# Editing a nanobody against an FMN-dependent NADPH-azoreductase

Target, an FMN-dependent NADPH-azoreductase from Actinomycetes: MHTVQEPTIVGVGGTVRPDSSSERALRAVLENVRAHGARTELFTARDLGFAMYEPDLAHRCPSATAFLDAVRRADGVLISTPGYHGGLSGLLKNALDYLQDLAGDDRPYLHGRAVGCIVSAYGPQAGVTTLTSLRSTVHALRGWPTPLGVVVDSTAQPFAADGRVADRKLAAQLATVAEQVARFATAEIRTVA

Starting binder, a nanobody numbered sequentially along its chain: QVQLVESGGGLVQPGGSLRLSCAASGSNFTIYVMGWYRQAPGKQRELVAHIGSLGATYYADSVKGRFTISRDNAKNTVYLQMNSLKPEDTAVYYCNEGIVVLVDPSGGPLLLEESWGQGTQVTVSS

Computed backbone of the complex, before any changes:
Amino acid sequence: MHTVQEPTIVGVGGTVRPDSSSERALRAVLENVRAHGARTELFTARDLGFAMYEPDLAHRCPSATAFLDAVRRADGVLISTPGYHGGLSGLLKNALDYLQDLAGDDRPYLHGRAVGCIVSAYGPQAGVTTLTSLRSTVHALRGWPTPLGVVVDSTAQPFAADGRVADRKLAAQLATVAEQVARFATAEIRTVA
Amino acid sequence: QVQLVESGGGLVQPGGSLRLSCAASGSNFTIYVMGWYRQAPGKQRELVAHIGSLGATYYADSVKGRFTISRDNAKNTVYLQMNSLKPEDTAVYYCNEGIVVLVDPSGGPLLLEESWGQGTQVTVSS
């Protein structure tokens, strides 16, 4: 039987609130890609609570180091953010600013990785504005935003109490983003190997 | 709408082997977890195995070690290799595709079951 090196997909996002729509969406899409056969690592708000990025500091705390090491290993990335004032949450933006520490790597920042973008907002217009901002940030970090970005309308009860994706359209959208990230990651692994 | 067409069923003796195939028509084959289910006379349909697009597999306890699920994403086809067949494997085998909506840590993915095939009969008899 043939074995294929499974890609590593890193999920980043959520809010400090437990059971937020952005955290539930992140878990759902990351679990989707894992159920398909990827290795996964998850970074939620509890994992991203490190200091405001400052480029000249000599030391990074253990949680920031763990995050950076995970991105180094990543073959693909999934980002889930609430929409705050038309952009990413400050928590997420700070985590992404830390990717400057990877500037000297063989794959700097998000180079060589597809990035799935998921936004949770109150209503579709606010979600689209944030999604545009997130995709622009991903491009600036040399990442490949997937063709589909997902807006989760927090007011539509998109998740059941147990975390199950309750809306069929949302489930298909998350599955599509997961597949787009995984397909790119698999193709990239084969060209490196 | 996606059509799923199973083939490869038949009559075999205990200890024999069969290979089932399921061809899916349509786009987006790789967003689905593909599965084989079976239904014996008078029983409810039960999961036999499923496989993700990147190769993650799950098997029912009753078939572990004897059955192997595989898929060819370029051909939109899923296979079930059935070895060491027993009379209790006698059933109609159905191909299915589903979208993951939850992953239970203890039980694997919960799927929205999108499409079913017509089934293929497997009979294991002396």
């Amino acid at each position: 039987m043939h074995t294929v090196q499974e890609p590593t997909i890193v999920g980043v996002g959520g809010t400090v609130r437990p059971d937020s729509s952005s955290e539930r969406a992140l878990r759902a899409v990351l679990e989707n890609v894992r159920a398909h056969g990827a290795r996964t690592e998850l970074f939620t708000a509890r994992d991203l609570g490190f200091a405001m990025y400052e480029p000249d500091l000599a030391h990074r705390c253990p949680s920031a180091t763990a995050f950076l090491d995970a991105v180094r290993r990543a073959d693909g990335v999934l980002i889930s953010t609430p929409g705050y004032h038309g952009g990413l949450s400050g928590l997420l933006k700070n985590a992404l600013d830390y990717l400057q520490d990877l500037a000297g790597d063989d794959r700097p920042y998000l180079h060589g990785r597809a990035v799935g973008c998921i936004v949770s907002a109150y209503g579709p217009q606010a979600g689209v504005t944030t999604l545009t901002s997130l995709r622009s940030t991903v491009h600036a970090l040399r990442g490949w935003p997937t063709p589909l970005g997902v807006v989760v309308d927090s007011t539509a009860q998109p998740f059941a109490a147990d975390g199950r994706v309750a809306d069929r359209k949302l489930a298909a959208q998350l599955a599509t983003v997961a597949e787009q990230v995984a397909r790119f990651a698999t193709a990239e692994i084969r060209t490196v190997a | 709408q996606v059509q799923l067409v199973e083939s490869g069923g038949g009559l075999v003796q205990p200890g024999g082997s069969l290979r089932l195939s399921c061809a899916a028509s349509g786009s987006n084959f790789t967003i689905y977890v593909m599965g084989w289910y079976r239904q014996a006379p008078g029983k409810q349909r039960e999961l036999v195995a499923h496989i993700g697009s990147l190769g993650a597999t799950y098997y029912a306890d009753s078939v572990k070690g004897r059955f192997t699920i595989s898929r060819d994403n370029a051909k939109n086809t899923v296979y079930l290799q059935m070895n060491s067949l027993k009379p209790e494997d006698t059933a109609v085998y159905y191909c299915n595709e589903g979208i993951v909506v939850l992953v239970d840590p203890s039980g694997g993915p919960l799927l929205l079951e999108e499409s079913w095939g017509q089934g293929t009969q497997v009979t294991v008899s002396s």

All structures and binding changes here are computed predictions, not confirmed by measurement.

## Gly55 to Ser

True or false: Gly55 to Ser is predicted to boost the binder's affinity.

Result: False; predicted affinity stays about level. In the binder's CDR2 loop, both residues hydrogen-bond to target His36, backbone to backbone. That bond needs no side chain, which may explain the tolerance. The starting sequence remains the working design.

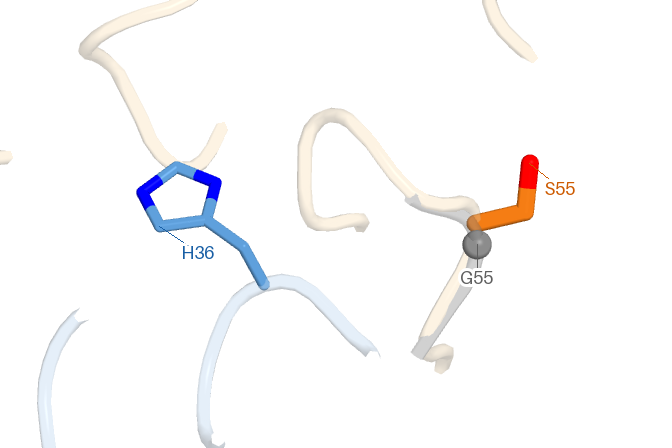
Gly55 to Ser beside target His36, with the old side chain gray, the new one orange and target residues blue. Each close-up shows one of several predicted models, with close polar atoms joined by dashes; the text follows the consensus of the predictions, so the two can differ.

## Ala56 to Arg, Val100 to Thr

Is the binder predicted to bind better with Ala56 to Arg and Val100 to Thr?

Result: No, worse. In CDR2, Arg56 reaches target Glu6, Arg34 and Gly37, forming a salt bridge with the glutamate, but loses alanine's backbone bond to His36. In CDR3, Thr100 keeps valine's contact with target Asn32, adds a backbone bond there and touches Ala35. The lost His36 bond may outweigh these gains, though neither edit is isolated. Both are dropped.

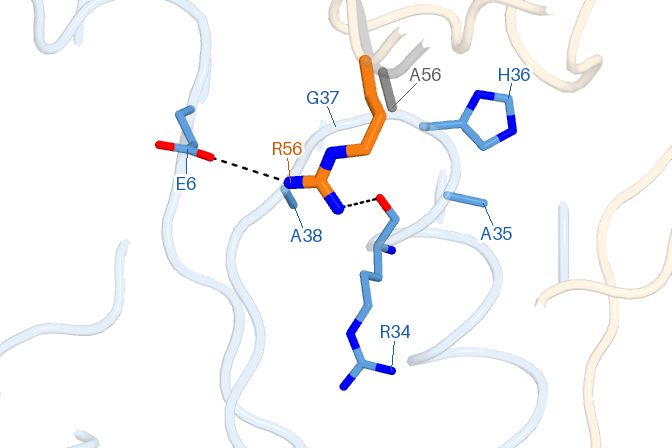
Ala56 to Arg with target Glu6 and Arg34 through Ala38.

## Gly52 to Phe, Leu54 to Asn, Val101 to Tyr

What do Gly52 to Phe, Leu54 to Asn and Val101 to Tyr do to predicted binding?

Result: It becomes far weaker, and the candidate cannot be placed reliably on the target. In the working design, Gly52 grazes target Ala35 and His36, Leu54 nestles among Pro7, His36, Gly37, Ala38 and Ala182, and Val101 meets Arg164 and Val165. A bulky ring at 52 could crowd CDR2, while asparagine seems ill suited to leucine's largely nonpolar site. Blame cannot be assigned, and all are discarded.

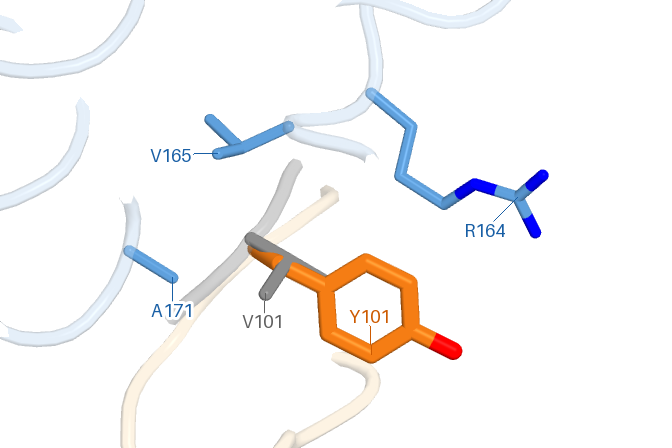
Val101 to Tyr, laid onto the earlier pose, with target Arg164, Val165 and Ala171.

## Thr30 to Arg

Is predicted binding lower or higher after Thr30 to Arg?

Result: Higher. In CDR1, threonine's hydrogen bond to target Glu179 becomes a salt bridge, although arginine also lies against the like-charged Arg183. CDR3 rearranges too, gaining backbone bonds to target Asn32 and Glu31 while losing contact with Arg164 and Val165. The gain therefore need not come from charge pairing alone. Arg30 joins the working design.

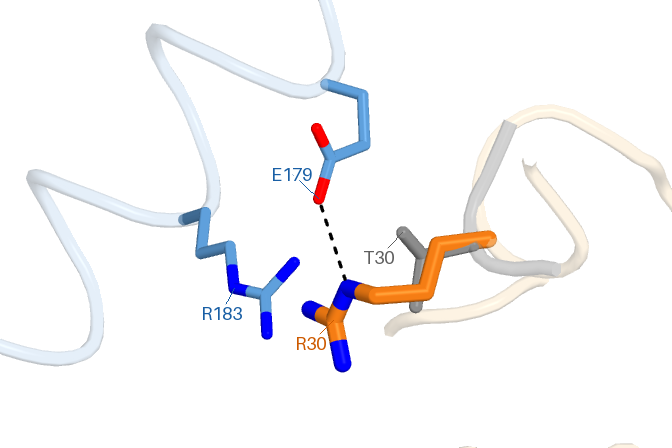
Thr30 to Arg with target Glu179 and Arg183.

## Leu102 to Tyr

Does Leu102 to Tyr improve predicted binding?

Result: No, it is roughly neutral. This CDR3 leucine only brushes target Glu31, and tyrosine only brushes Glu31 and Arg164, so little seems to be at stake. Binder Arg30 also loses its salt bridge, at no evident cost. Leu102 stays.

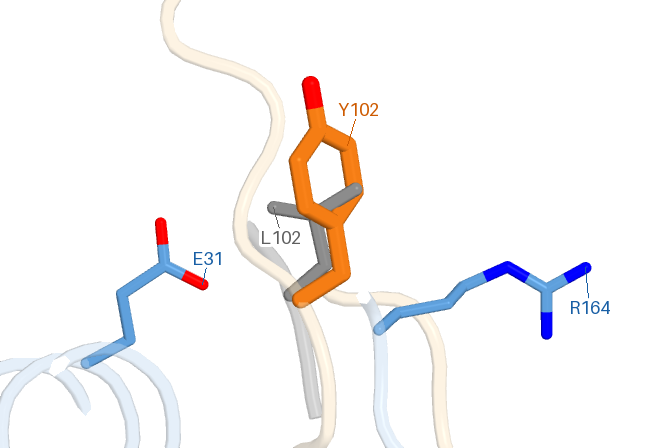
Leu102 to Tyr with target Glu31 and Arg164.

## Arg30 to Thr, Ala56 to Gly

Might the candidate with Arg30 to Thr and Ala56 to Gly be expected to bind more poorly?

Result: Yes, poorer binding is expected. Thr30 trades the salt bridge with target Glu179 for a hydrogen bond. Gly56 forms a backbone bond to target His36, which alanine now only skims. Undoing the earlier gain at 30 is a plausible cause, but glycine may contribute. Neither edit is kept.

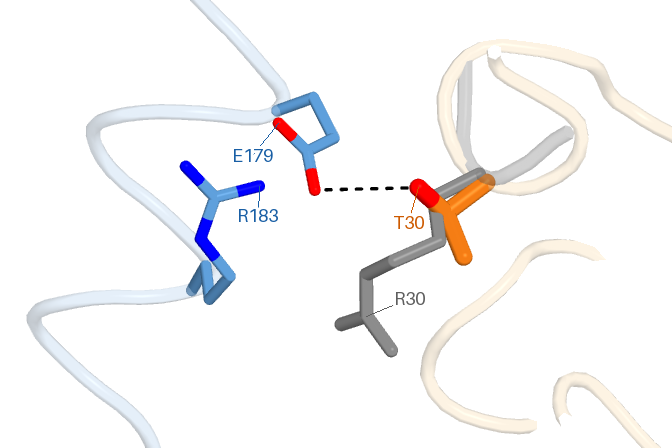
Arg30 to Thr with target Glu179 and Arg183.

## Ile31 to Val

True or false: Ile31 to Val should raise the binder's predicted affinity.

Result: False; predicted affinity goes down. Both CDR1 residues make a backbone bond to target His36 and rest against Ala175 and Glu179. Valine is a carbon smaller and may fill this space less well. Binder Val103 also loses its backbone bond to target Glu31, while Val101 regains contact with Arg164. Ile31 stays.

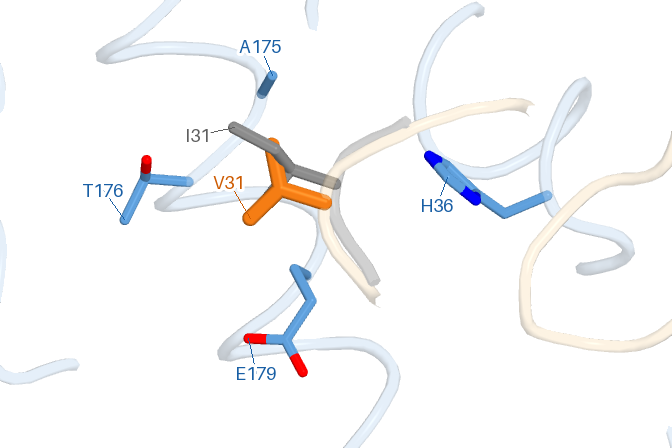
Ile31 to Val with target His36, Ala175, Thr176 and Glu179.

## Gly55 to Asn

Does the modelled binder hold the target better with Gly55 to Asn?

Result: No, about the same. Asparagine loses glycine's backbone bond and keeps only slight contact with target His36. Together with the serine result, this suggests a forgiving position where even that bond is dispensable. Gly55 stays.

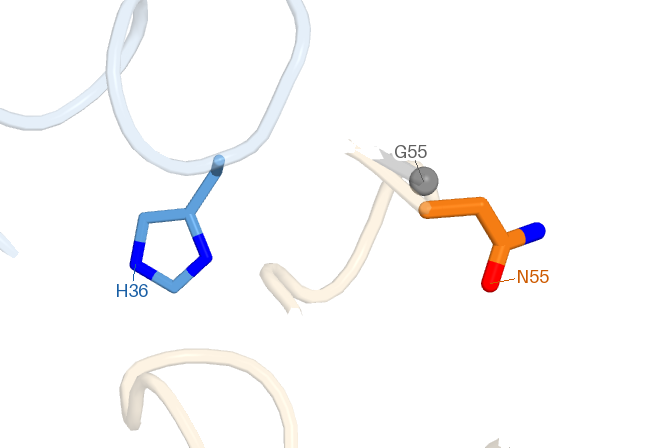
Gly55 to Asn beside target His36.

## Val103 to Leu, Glu113 to Tyr

What consequence do Val103 to Leu and Glu113 to Tyr have for predicted binding?

Result: It becomes stronger. In CDR3, Leu103 keeps valine's backbone bond to target Glu31 and extends along the helix, against Glu31, Arg34 and Ala35. Tyr113 gives up the salt bridge with target Arg168 and finds no lasting partner. Binder Val101 also reconnects with Arg164 and Val165. Leucine's reach is a plausible source of the gain, though this pair cannot establish that. Both edits enter the working design.

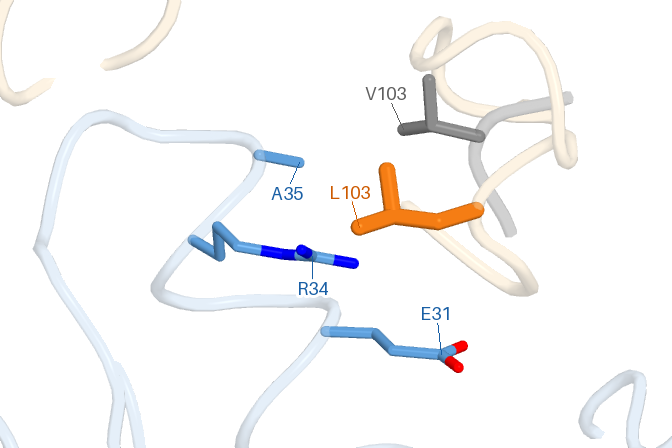
Val103 to Leu with target Glu31, Arg34 and Ala35.

## Arg30 to Gly

Does predicted binding rise or fall after Arg30 to Gly?

Result: Neither; it is essentially the same. In this working design, Arg30 leans on target Glu179 and Arg183 without a salt bridge. Glycine hardly reaches the target, and binder Ile31 loses its backbone bond to His36. Relief from repulsion by Arg183 might offset these losses. Arginine seems inessential here, but it remains.

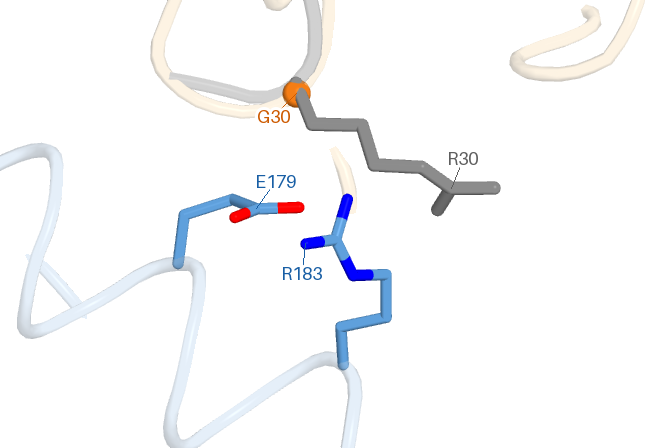
Arg30 to Gly with target Glu179 and Arg183.

## Leu103 to Val

Is Leu103 to Val predicted to improve binding?

Result: No, it makes predicted binding worse. Valine still touches target Glu31 but loses the backbone bond and no longer reaches Arg34 or Ala35. This reversal isolates position 103 and supports the idea that the longer side chain fits the helix better. Leu103 stays.

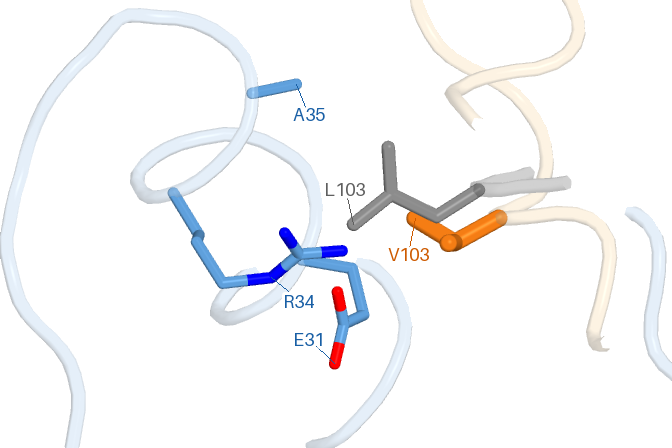
Leu103 to Val with target Glu31, Arg34 and Ala35.

## Ser53 to Pro, Leu54 to Pro, Leu103 to Met

Should poorer binding be expected with Ser53 to Pro, Leu54 to Pro and Leu103 to Met?

Result: Yes, far poorer binding is predicted, and the binder shifts on the target. Both prolines touch target His36, but the hydrogen bonds from these positions vanish, as do those from binder Ile31 and Gly55. Proline lacks a backbone NH and restricts loop shape, so disruption of CDR2 is a likely cause. Met103 retains the Glu31 bond and Ala35 contact, and its own effect is unknown. All are dropped.

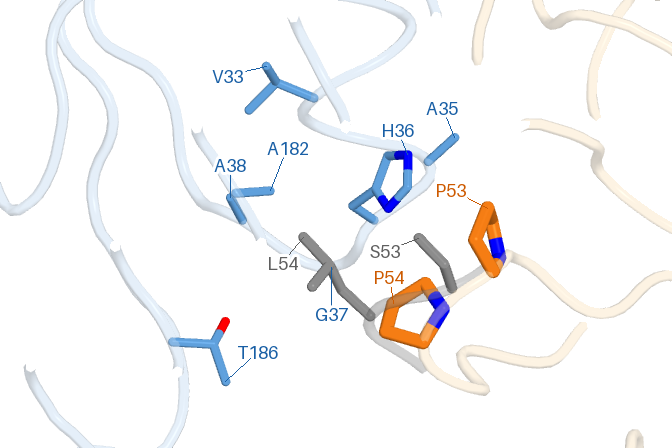
Ser53 to Pro and Leu54 to Pro with target Val33, Ala35 through Ala38, Ala182 and Thr186.

## Leu102 to Tyr, Leu110 to Asn, Tyr113 to Glu

True or false: Leu102 to Tyr, Leu110 to Asn and Tyr113 to Glu together boost predicted affinity.

Result: True, predicted affinity goes up. Within CDR3, Tyr102 keeps leucine's contact with target Arg164 and adds Glu31. Asn110 lets go of Arg164, while Glu113 restores the salt bridge to target Arg168. That charge pair may help, as may the tyrosine, although Tyr102 alone was neutral in an earlier design. Credit cannot be divided, and all three join the working design.

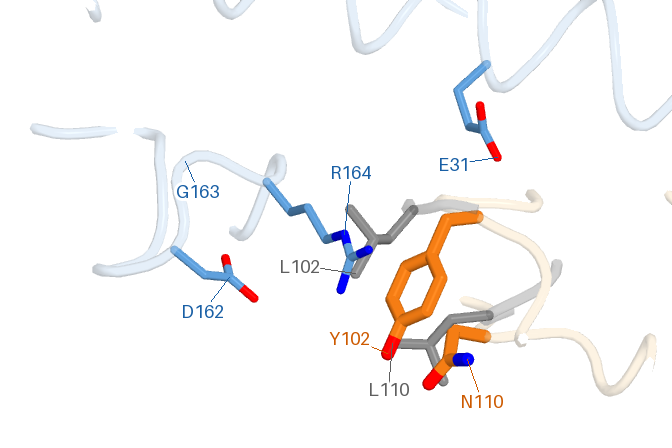
Leu102 to Tyr and Leu110 to Asn with target Glu31, Asp162, Gly163 and Arg164.

## Gly52 to Arg, Ser53 to Asp

Is better binding predicted with Gly52 to Arg and Ser53 to Asp?

Result: No, far worse, with no dependable model of the complex. Gly52 sits by target Ala35 and His36, and Ser53 hydrogen-bonds to His36. Like phenylalanine earlier, arginine may be too large for position 52, and aspartate could upset serine's bonding. Neither is tested alone, and neither is kept.

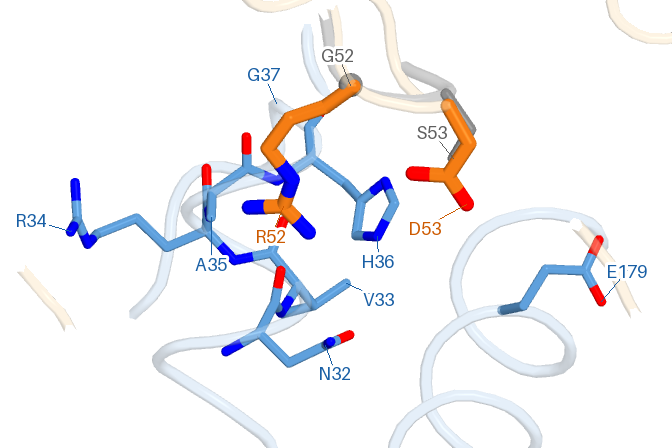
Gly52 to Arg and Ser53 to Asp, laid onto the earlier pose, with target Asn32 through Gly37 and Glu179.

## Leu54 to Glu

How does Leu54 to Glu affect predicted binding?

Result: It becomes far weaker. Glutamate keeps the backbone bond to target His36 and adds a hydrogen bond to Thr186, but loses leucine's contacts with Ala38 and Ala182. Binder Ala56 also loses its His36 bond. Placing a charge in this largely nonpolar site probably costs more than the new bond repays. Leu54 stays.

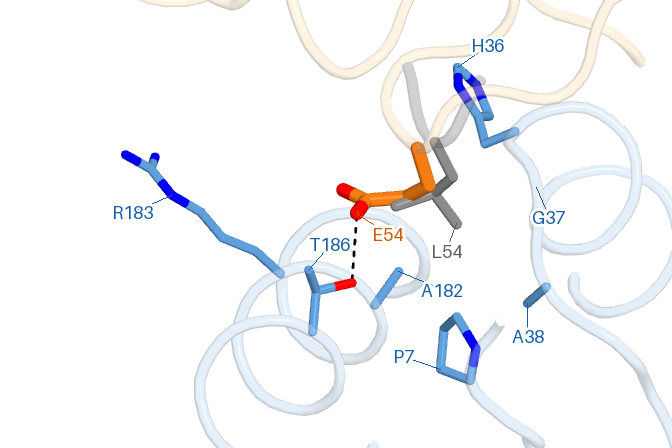
Leu54 to Glu with target Pro7, His36, Gly37, Ala38, Ala182, Arg183 and Thr186.

## The overall best design

The final working design carries Thr30 to Arg, Leu102 to Tyr, Val103 to Leu and Leu110 to Asn. It is predicted to bind far better than the starting nanobody, with a confidently modelled interface.

Final sequence: QVQLVESGGGLVQPGGSLRLSCAASGSNFRIYVMGWYRQAPGKQRELVAHIGSLGATYYADSVKGRFTISRDNAKNTVYLQMNSLKPEDTAVYYCNEGIVVYLDPSGGPNLLEESWGQGTQVTVSS

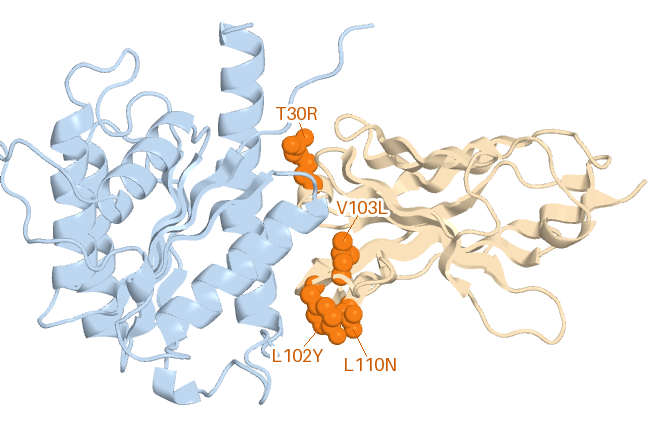
The final complex, with the target pale blue, the binder pale orange and side chains that differ from the start as orange spheres.

## What this target wants from a binder

The predictions favor an intact CDR2, with binder residues 53 to 56 hydrogen-bonding to target His36. Hydrophobic side chains of the right size also matter: Leu54 against target Ala38 and Ala182, Ile31 against Ala175 and Glu179, and Leu103 against Ala35. Binder Val33, Ile99 and Val100 add further nonpolar contact.

The best model pairs binder Arg30 with target Glu179 and binder Glu113 with target Arg168, and sets Tyr102 against target Glu31 and Arg164. Evidence for these is less direct, and glycine can stand in at 30. Position 55 accepts glycine, serine or asparagine.

The predictions argue against glutamate at 54 and valine at 31 or 103. Bulk at 52, aspartate at 53, asparagine at 54, prolines at 53 and 54, and arginine at 56 also look risky, though each appears only alongside other edits.